# Fitting a helical minibinder to a sheet and its loops

How can a helix grip a surface where greasy side chains lie among charged ones? The target, a cytosolic protein from Alphaproteobacteria, offers β-strands that mix leucines with lysine, arginine and glutamate, next to a polar loop. A binder has to cover carbon surface without leaving buried polar groups unpaired.

Target sequence: MPLTEAQLIERFNAKQPPTGPLFGMKVLGVDQEKGIVRMSFQPDERLTNPRGTIQGGIVSAMLDDCAAYAGIVSLGEPGFIASLELKTSFLNPAYPGLLLAEGRCLKMGRSSCFLEAELRDETGKLLATMTSTAVPIRSTEKPRLVETSST

Starting binder, 73 residues: MNVDIKALGLNSSERIELHVELAYEKAKKRGVTLKSPSYLEALYDVVMFARRQGMTSDEIREMLSKLRARLAA

Backbone model:
């Protein structure tokens, strides 16, 4: 039985990637049919450049997370999205505090997918856009072993 | 949803107050509070609607300040 959109939101927020807490990540909405995810981030001062704006690489990382969630939603089965290329356009400075994001899966293929995302401040002002080419990895693949205890 | 507030010819103060009222009534119907998990989702919708209606970032900040004050009361 496929999860409902509300169940997806709950699951995504309960089991975030390790960067989620760093970015203050929260999934707000899912449109499973359209492959859209809406999110918020709350980056703090630690993620800024010397001018006090969020470092561009961090902006790109937040957008990548948002786009990846849209890819996972569009995949419709357990798996993850492995990015091959990210192109981020920085339109306005981003500052610490509440940021809003939307990711879209433009096309989900068997061996590749195309994603986009946008970042806005709390007033909805567009700060950055991103496009992504990625590989969908479905959980029919063998689980990877993590050798944390041996190292 | 398809309301064109910009076409009403309101001044900035009147637009802000109308947006606050619309957002507050929608939040009340949904039972949304400042602490609700759904608050940020509702905020996203309110902000994007206001921006599509031509409100500036400064106007939206004032709108949000007033909205938060009403939701806190």
């Amino acid at each position: 039985m496929p999860l409902t959109e509300a169940q997806l939101i709950e699951r995504f927020n309960a089991k975030q990637p390790p960067t989620g807490p760093l970015f203050g990540m929260k999934v707000l909405g899912v449109d499973q049919e359209k492959g859209i995810v809406r999110m918020s981030f709350q980056p703090d001062e630690r993620l800024t450049n010397p001018r006090g704006t969020i470092q561009g690489g961090i902006v790109s990382a937040m957008l990548d997370d948002c786009a990846a969630y849209a890819g996972i939603v569009s995949l419709g089965e357990p798996g993850f999205i492995a990015s091959l290329e990210l192109k981020t356009s920085f339109l306005n400075p981003a500052y610490p505090g509440l940021l809003l994001a939307e990711g879209r899966c433009l096309k989900m293929g068997r061996s590749s997918c195309f994603l986009e995302a946008e970042l806005r401040d709390e007033t909805g002002k567009l700060l950055a856009t991103m496009t992504s080419t990625a590989v969908p990895i479905r959980s029919t693949e063998k689980p990877r072993l993590v050798e944390t205890s041996s190292t | 949803m398809n309301v064109d507030i910009k076409a009403l010819g309101l001044n900035s103060s009147e637009r802000i107050e109308l947006h606050v009222e619309l957002a507050y009534e929608k939040a009340k119907k949904r039972g949304v509070t400042l602490k609700s998990p759904s608050y940020l989702e509702a905020l996203y919708d309110v902000v994007m609607f206001a921006r599509r209606q031509g409100m500036t970032s400064d106007e939206i900040r004032e709108m949000l300040s007033k909205l938060r004050a009403r939701l806190a009361a």

All structures and binding effects described here are computed, not measured.

The binder meets the site with helices 2 and 3. Each variant is made from the running best, initially the starting design, and replaces it only if predicted to bind better. Mutations are always in the binder, and target residues are marked as such.

## 1. I60V

Binder I60, in helix 3, rests against T123 in a target loop. Is the I60V variant predicted to bind less well than the starting design?

Result: No, it is predicted to bind better, and becomes the running best. The smaller valine still reaches target T123. Binder Y44 shifts its hydrogen bond from target E102 to the target A101 backbone, while binder R51 loses its hydrogen bonds to target T123. These contacts do not readily explain the gain.

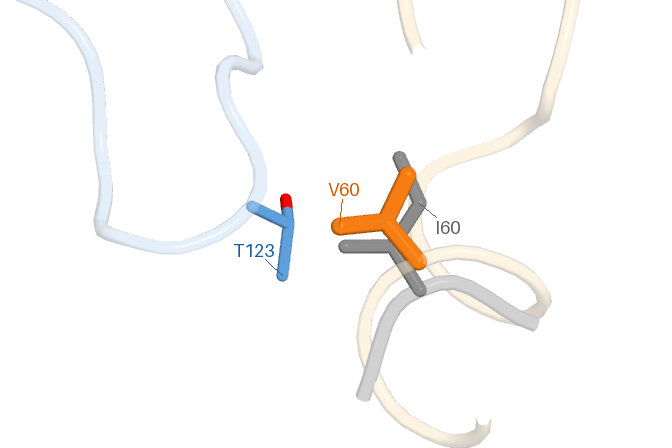
I60V beside target T123, with the old side chain gray, the new one orange and target residues blue. Only one of the repeated predictions is pictured each time, with dashes for its possible hydrogen bonds; a bond that most other predictions lack is treated as absent in the text.

## 2. L40E

Binder L40, in helix 2, lies against target L28 and L98. Does L40E give better predicted affinity than the running best has?

Result: No, about equal predicted affinity, so it is not kept. Glutamate retains target L28, loses L98 and forms a salt bridge with target K26. In this particular background, new contacts may offset the lost hydrophobic packing.

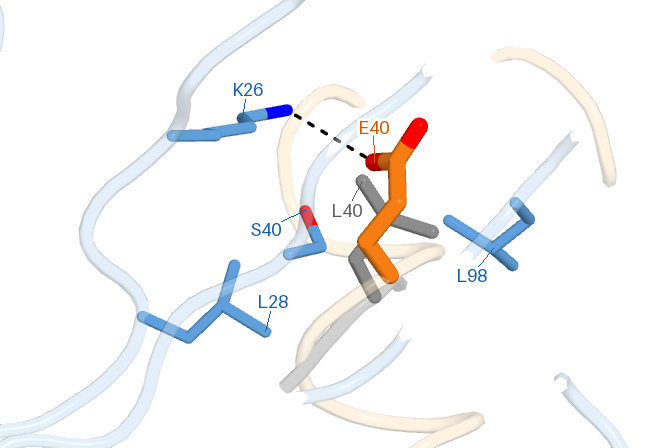
L40E with target K26, L28, S40 and L98.

## 3. A27M/E41L

Binder A27, in helix 1, has no lasting target contact, while E41, in helix 2, forms a salt bridge with target R38. Does modelled binding get worse or better with A27M/E41L?

Result: Most likely neither, and the running best stands. M27 stays off the interface, and L41 meets target L28 and R38. Binder D45 also loses its salt bridge to target R38, so added packing may roughly balance lost charge pairing.

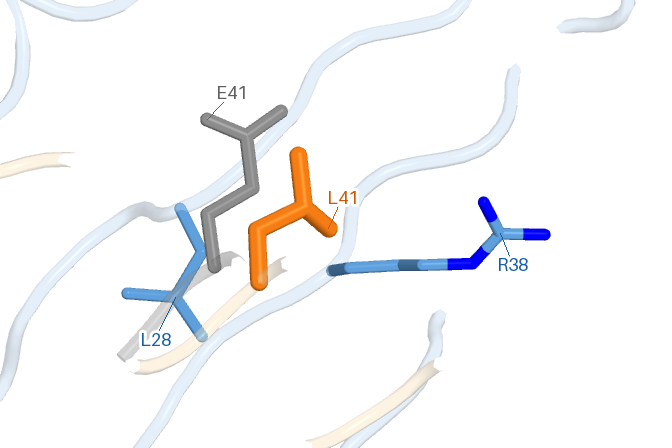
E41L with target L28 and R38.

## 4. E14Q/Y44F

Binder E14, in helix 1, makes no steady target contact. Y44, in helix 2, covers target L28, R38, L100 and A101 and hydrogen-bonds to the A101 backbone. By your best estimate, does E14Q/Y44F strengthen, weaken or preserve predicted binding?

Result: It strengthens binding, by this estimate, and both mutations join I60V in the running best. F44 keeps target R38, L100 and A101 without the hydrogen bond. Dropping the hydroxyl may make the ring cheaper to bury, but neither mutation is tested alone.

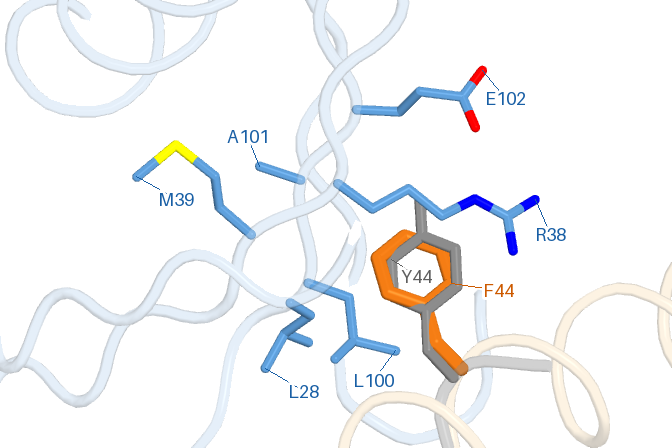
Y44F among target L28, R38, L100, A101 and E102.

## 5. L40E

In the new running best, binder L40 still touches target L28 and L98. Is the L40E variant expected to bind less well here?

Result: Yes, it is expected to bind less well. E40 contacts target K26 and L28 and hydrogen-bonds to target S40, but misses target L98 and forms no salt bridge. The polar contact apparently fails to replace leucine's packing. The same mutation can fare differently in different backgrounds.

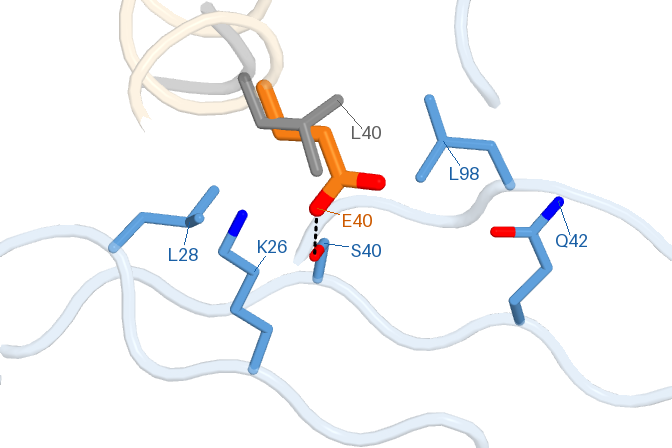
L40E with target K26, L28, S40, Q42 and L98.

## 6. V47F/R61K

Binder V47, in helix 2, and R61, in helix 3, both lean on target T123. Does V47F/R61K improve computed affinity over the running best?

Result: No, computed affinity is far poorer. The variant cannot be placed reliably on the target, so its contacts are unknown. A phenyl ring may be too bulky beside the loop, although the lysine could also contribute.

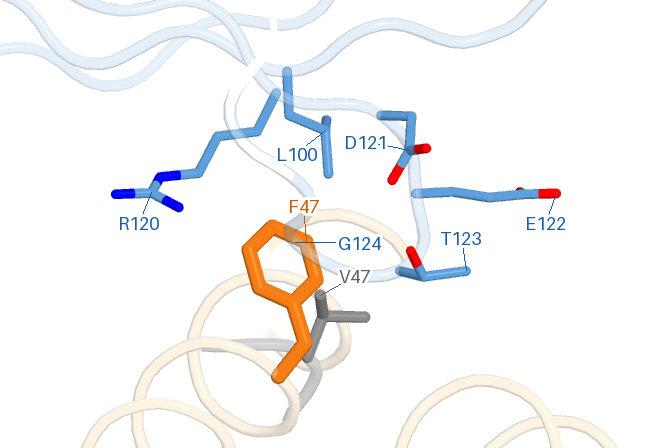
V47F near target L100, R120, E122, T123 and G124.

## 7. L40E/E41L

Binder L40 spans target L28 and L98, whereas E41 now only grazes target L28. Does predicted binding get worse or better with L40E/E41L?

Result: Worse, most likely. E40 makes a salt bridge to target K26 and a hydrogen bond to target S40, and L41 covers target L28, G29 and R38. Contact with target L98 is lost again, and here even a salt bridge seems insufficient compensation.

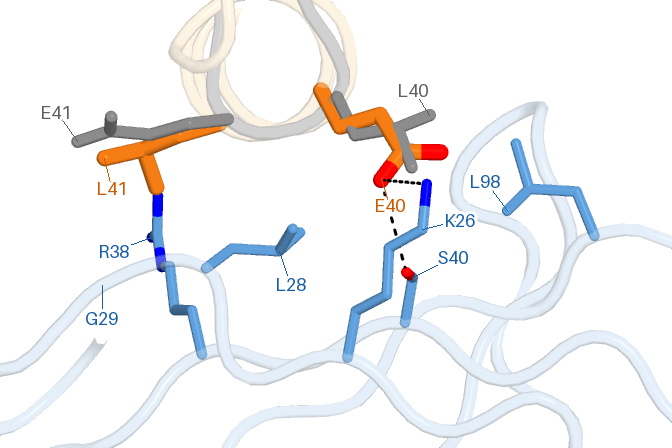
L40E/E41L with target K26, L28, G29, R38, S40 and L98.

## 8. L40S/V60A

Binder L40 sits on target L28 and L98, and V60 on target T123. Would you estimate that L40S/V60A strengthens, weakens or preserves modelled binding?

Result: It weakens binding greatly, by this estimate. The new serine reaches only target L28. A60 still touches target T123, but binder S57 loses its hydrogen bond to that residue. Shrinking both side chains probably removes too much nonpolar surface, though their shares cannot be separated.

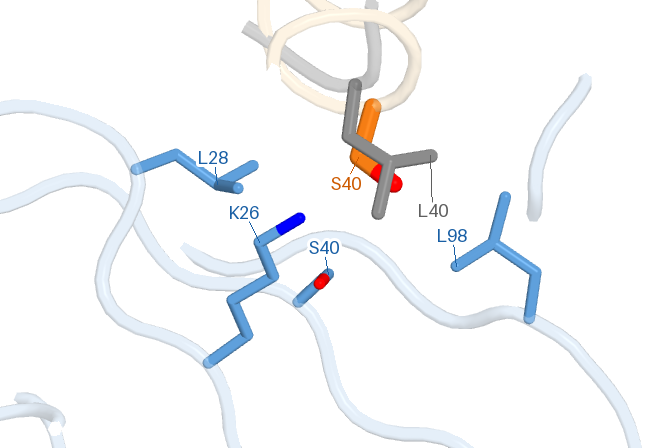
Binder L40S with target K26, L28, S40 and L98.

## 9. L40V/S57M

Binder L40 contacts target L28 and L98, while S57, in helix 3, hydrogen-bonds to target T123. Is L40V/S57M predicted to bind less well than the running best?

Result: Yes, far less well in the prediction, and no trustworthy bound arrangement emerges. Valine has less reach than leucine, and methionine lacks serine's hydroxyl. Either could matter, but there are no contacts to decide between them.

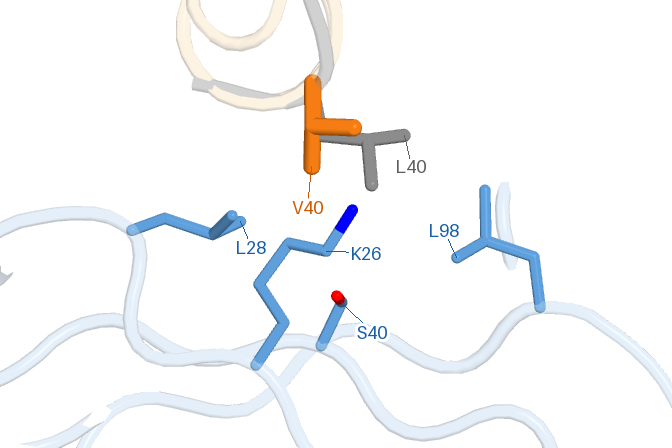
L40V laid onto the earlier design's pose, with target K26, L28, S40 and L98.

## 10. L43F

Binder L43, in helix 2, just brushes target L98. Does L43F give better expected affinity than the running best has?

Result: No, poorer expected affinity. F43 finds no stable target contact, and binder L40 loses its hold on target L98. The larger ring may disturb nearby packing while adding none against the target.

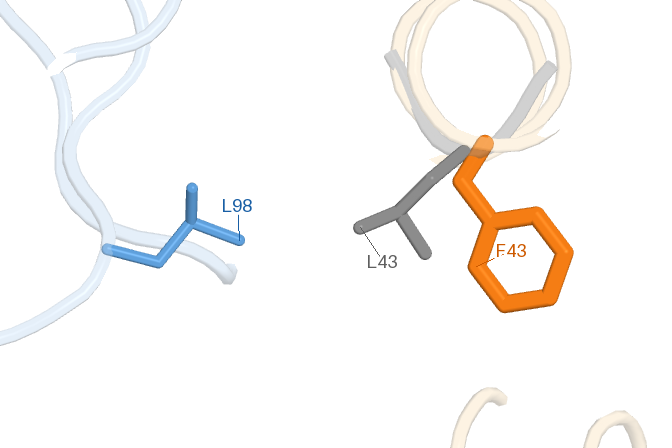
L43F beside target L98.

## 11. R51L/R61A

Binder R51, in helix 2, lies over target G124, and R61 against target T123. Does computed binding get worse or better with R51L/R61A?

Result: Much worse, most likely. L51 still meets target G124, but A61 scarcely reaches target T123, which also loses binder V47's packing and binder S57's hydrogen bond. Replacing both long arginines appears to loosen the fit around this loop.

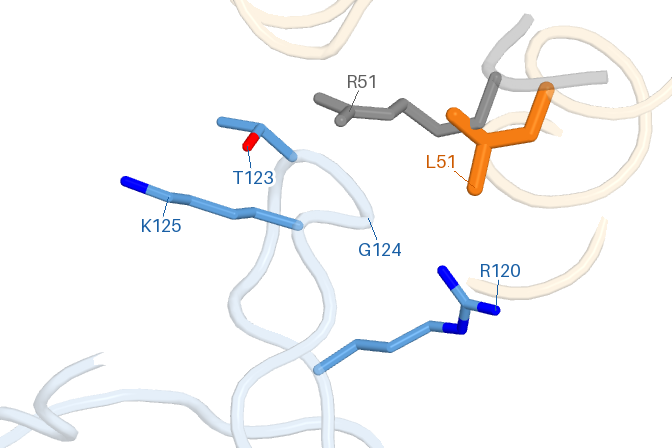
R51L with target R120, T123, G124 and K125.

## 12. E41I/V47G

Binder E41 skims target L28, and V47 presses on target T123. What is your estimate: does E41I/V47G strengthen, weaken or preserve predicted binding?

Result: It weakens predicted binding sharply. I41 settles against target L28, while G47 hardly contacts target T123 and G124. Glycine removes a side chain and tends to destabilize helices, making it a plausible cause, though it is not isolated here.

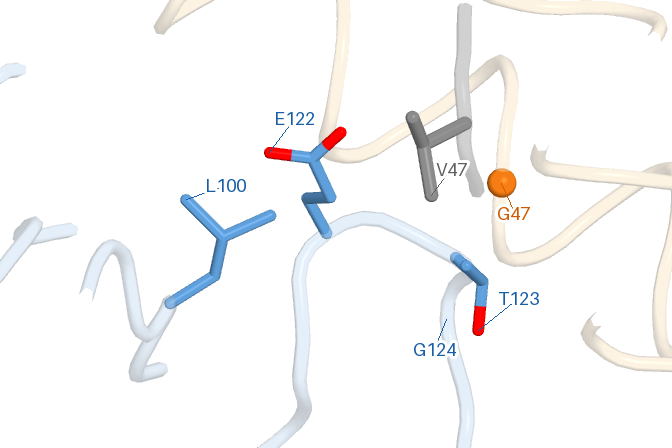
V47G with target L100, E122, T123 and G124.

## 13. L40A/L64V

Binder L40 bridges target L28 and L98, while L64, in helix 3, lightly touches target E122. Does the L40A/L64V variant bind less well than the running best in the model?

Result: Yes, it is modelled to bind far less well. A40 keeps target L28 but not L98, V64 remains marginal, and binder S57 loses its hydrogen bond to target T123. Lost reach at position 40 would fit the earlier variants, although L64V may also affect the binder's own packing.

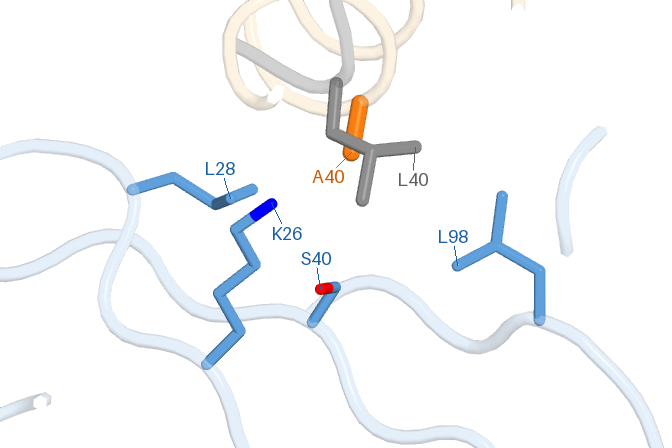
L40A with target K26, L28, S40 and L98.

## 14. H19M

Binder H19, in helix 1, has no persistent contact with the target. Does H19M raise predicted affinity above that of the running best?

Result: No, predicted affinity is about equal, and the mutation is not carried forward. Methionine also stays clear of the target, which probably explains the lack of effect.

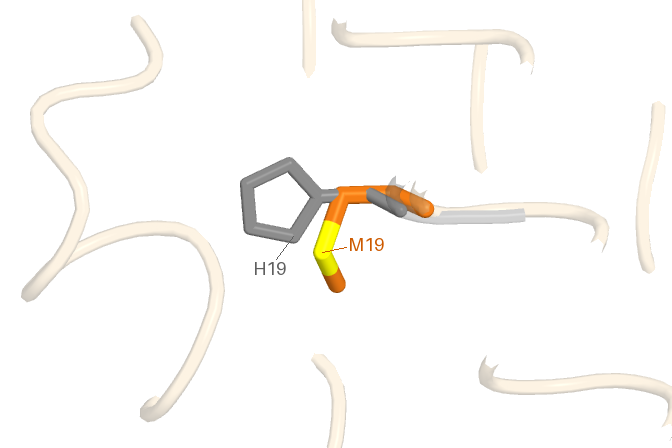
H19M, with no target residue close enough to draw.

## 15. E41F

Binder E41 makes only glancing contact with target L28. Does modelled binding get worse or better with E41F?

Result: Worse, most likely. F41 lies against target L28 and G29, so the contacts alone do not explain the decline. A rigid aromatic ring may simply fit this spot poorly.

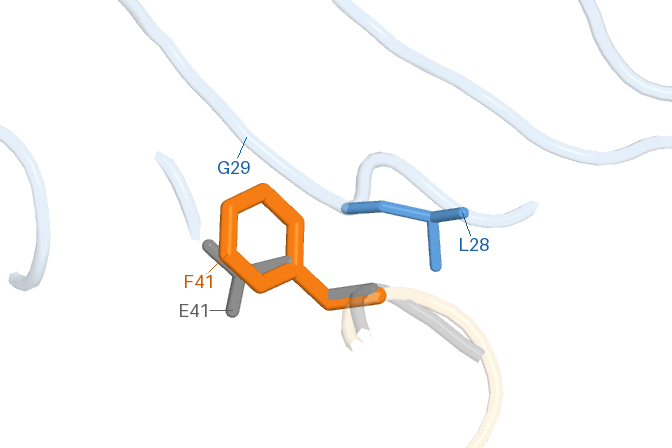
E41F with target L28 and G29.

## 16. E41L

The same binder glutamate, at the fringe of target L28, now becomes leucine. Do you estimate that E41L strengthens, weakens or preserves computed binding?

Result: It preserves binding, by this estimate, and the running best is unchanged. L41 contacts target L28, G29 and R38. That packing may only repay the loss of a negative charge near the target arginine. This result also points to L40E as the likelier liability in variant 7.

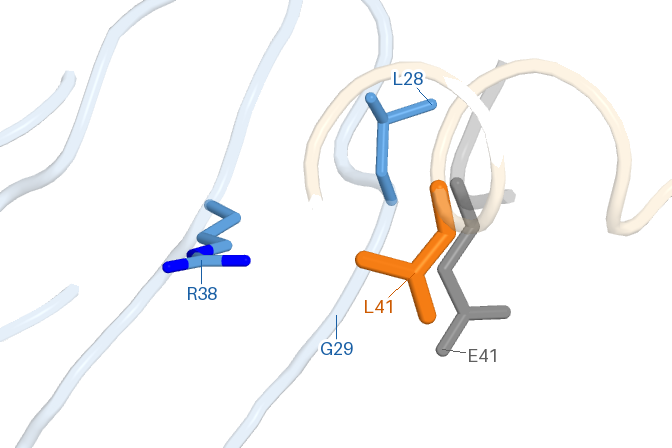
E41L with target L28, G29 and R38.

## 17. R51L

Binder R51 rests on target G124. Is the R51L variant predicted to bind less well than the running best?

Result: Yes, it is predicted to bind less well. Leucine retains target G124, but binder S57's hydrogen bond to target T123 disappears. Arginine's length and polar tip may help seat the loop. The decline is smaller than in variant 11, suggesting that R61A adds a cost there.

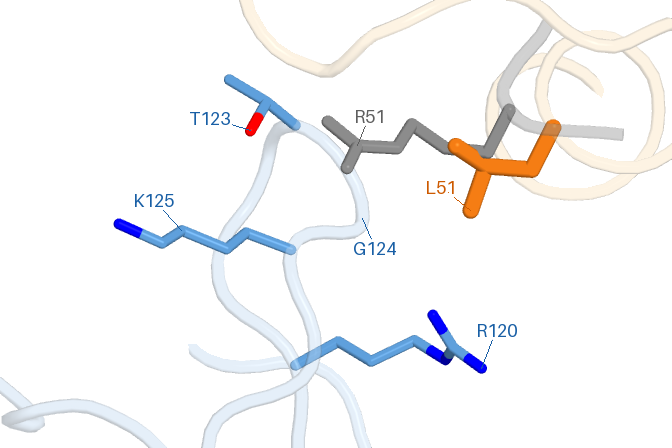
R51L beside target R120, T123, G124 and K125.

## 18. L40G/R51Q

Binder L40 engages target L28 and L98, and R51 engages target G124. Does L40G/R51Q give better computed affinity than the running best has?

Result: No, much poorer computed affinity. G40 has only a faint contact with target L28, while Q51 still meets target G124. Losing leucine's hydrophobic surface is a likely cost, with an unknown contribution from the glutamine.

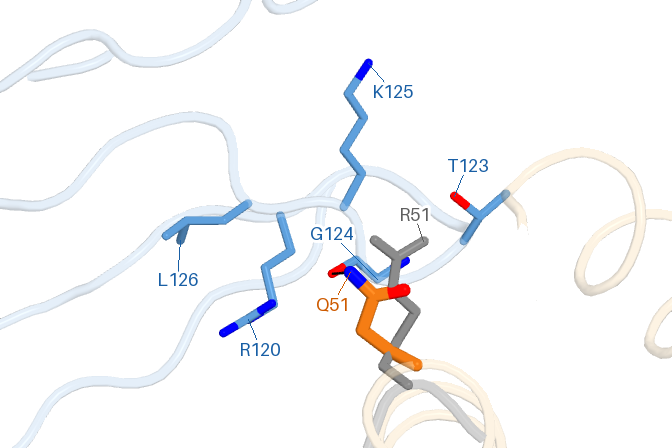
R51Q with target R120, T123, G124, K125 and L126.

## 19. L40S/R51N

Binder L40 again starts against target L28 and L98, and R51 against target G124. Does predicted binding get worse or better with L40S/R51N?

Result: Far worse, most likely. The serine touches only target L28. N51 keeps target G124 and adds a hydrogen bond to the target T123 backbone, which apparently cannot make up for shortening both side chains.

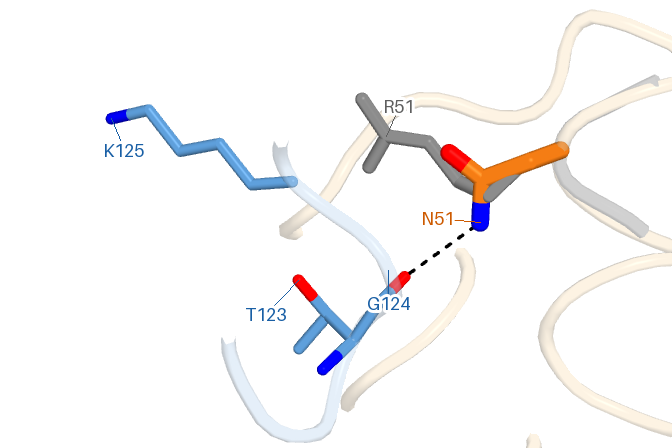
R51N with target T123, G124 and K125.

## What this target wants from a binder

The best design overall is variant 4, carrying E14Q/Y44F/V60 changes relative to the start: E14Q/Y44F from that variant and I60V from the first. It is predicted to bind better than the starting design, and its interface is modelled with confidence.

Final binder: MNVDIKALGLNSSQRIELHVELAYEKAKKRGVTLKSPSYLEALFDVVMFARRQGMTSDEVREMLSKLRARLAA

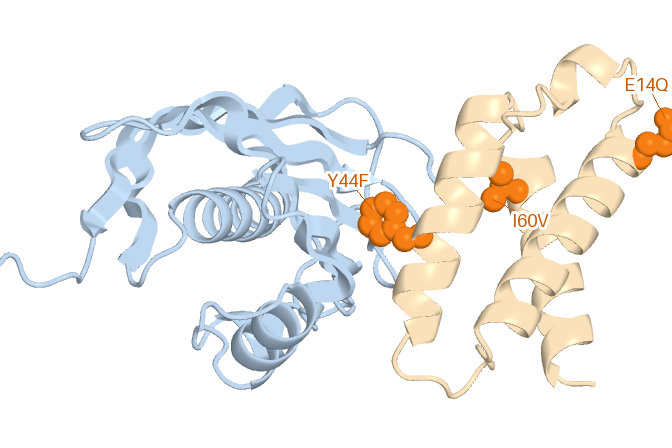
The final complex, with the target pale blue, the binder pale orange and side chains that differ from the start as orange spheres.

On the strands, the predictions favor a nonpolar face on helix 2. Leucine at binder position 40 reaches both target L28 and L98, and phenylalanine at 44, introduced together with Q14, covers target R38, L100 and A101. Binder M48 lies against target R120, and binder D45 pairs with target R38, although binder R52 brings a like charge close to that arginine. Positions 45, 48 and 52 remain untested.

At the target's T123–G124 loop, the predictions favor compact valines at binder positions 47 and 60, long arginines at 51 and 61, and a hydrogen-bonding serine at 57. The evidence for 47, 57 and 61 comes from paired mutations and is less certain.

The predictions argue against small or charged residues at binder position 40, phenylalanine at 41 or 43, leucine at 51 and, more tentatively, large size changes at 47. Extra contacts alone do not ensure better predicted binding. The favored design covers the target's leucines while keeping a close fit around its loop.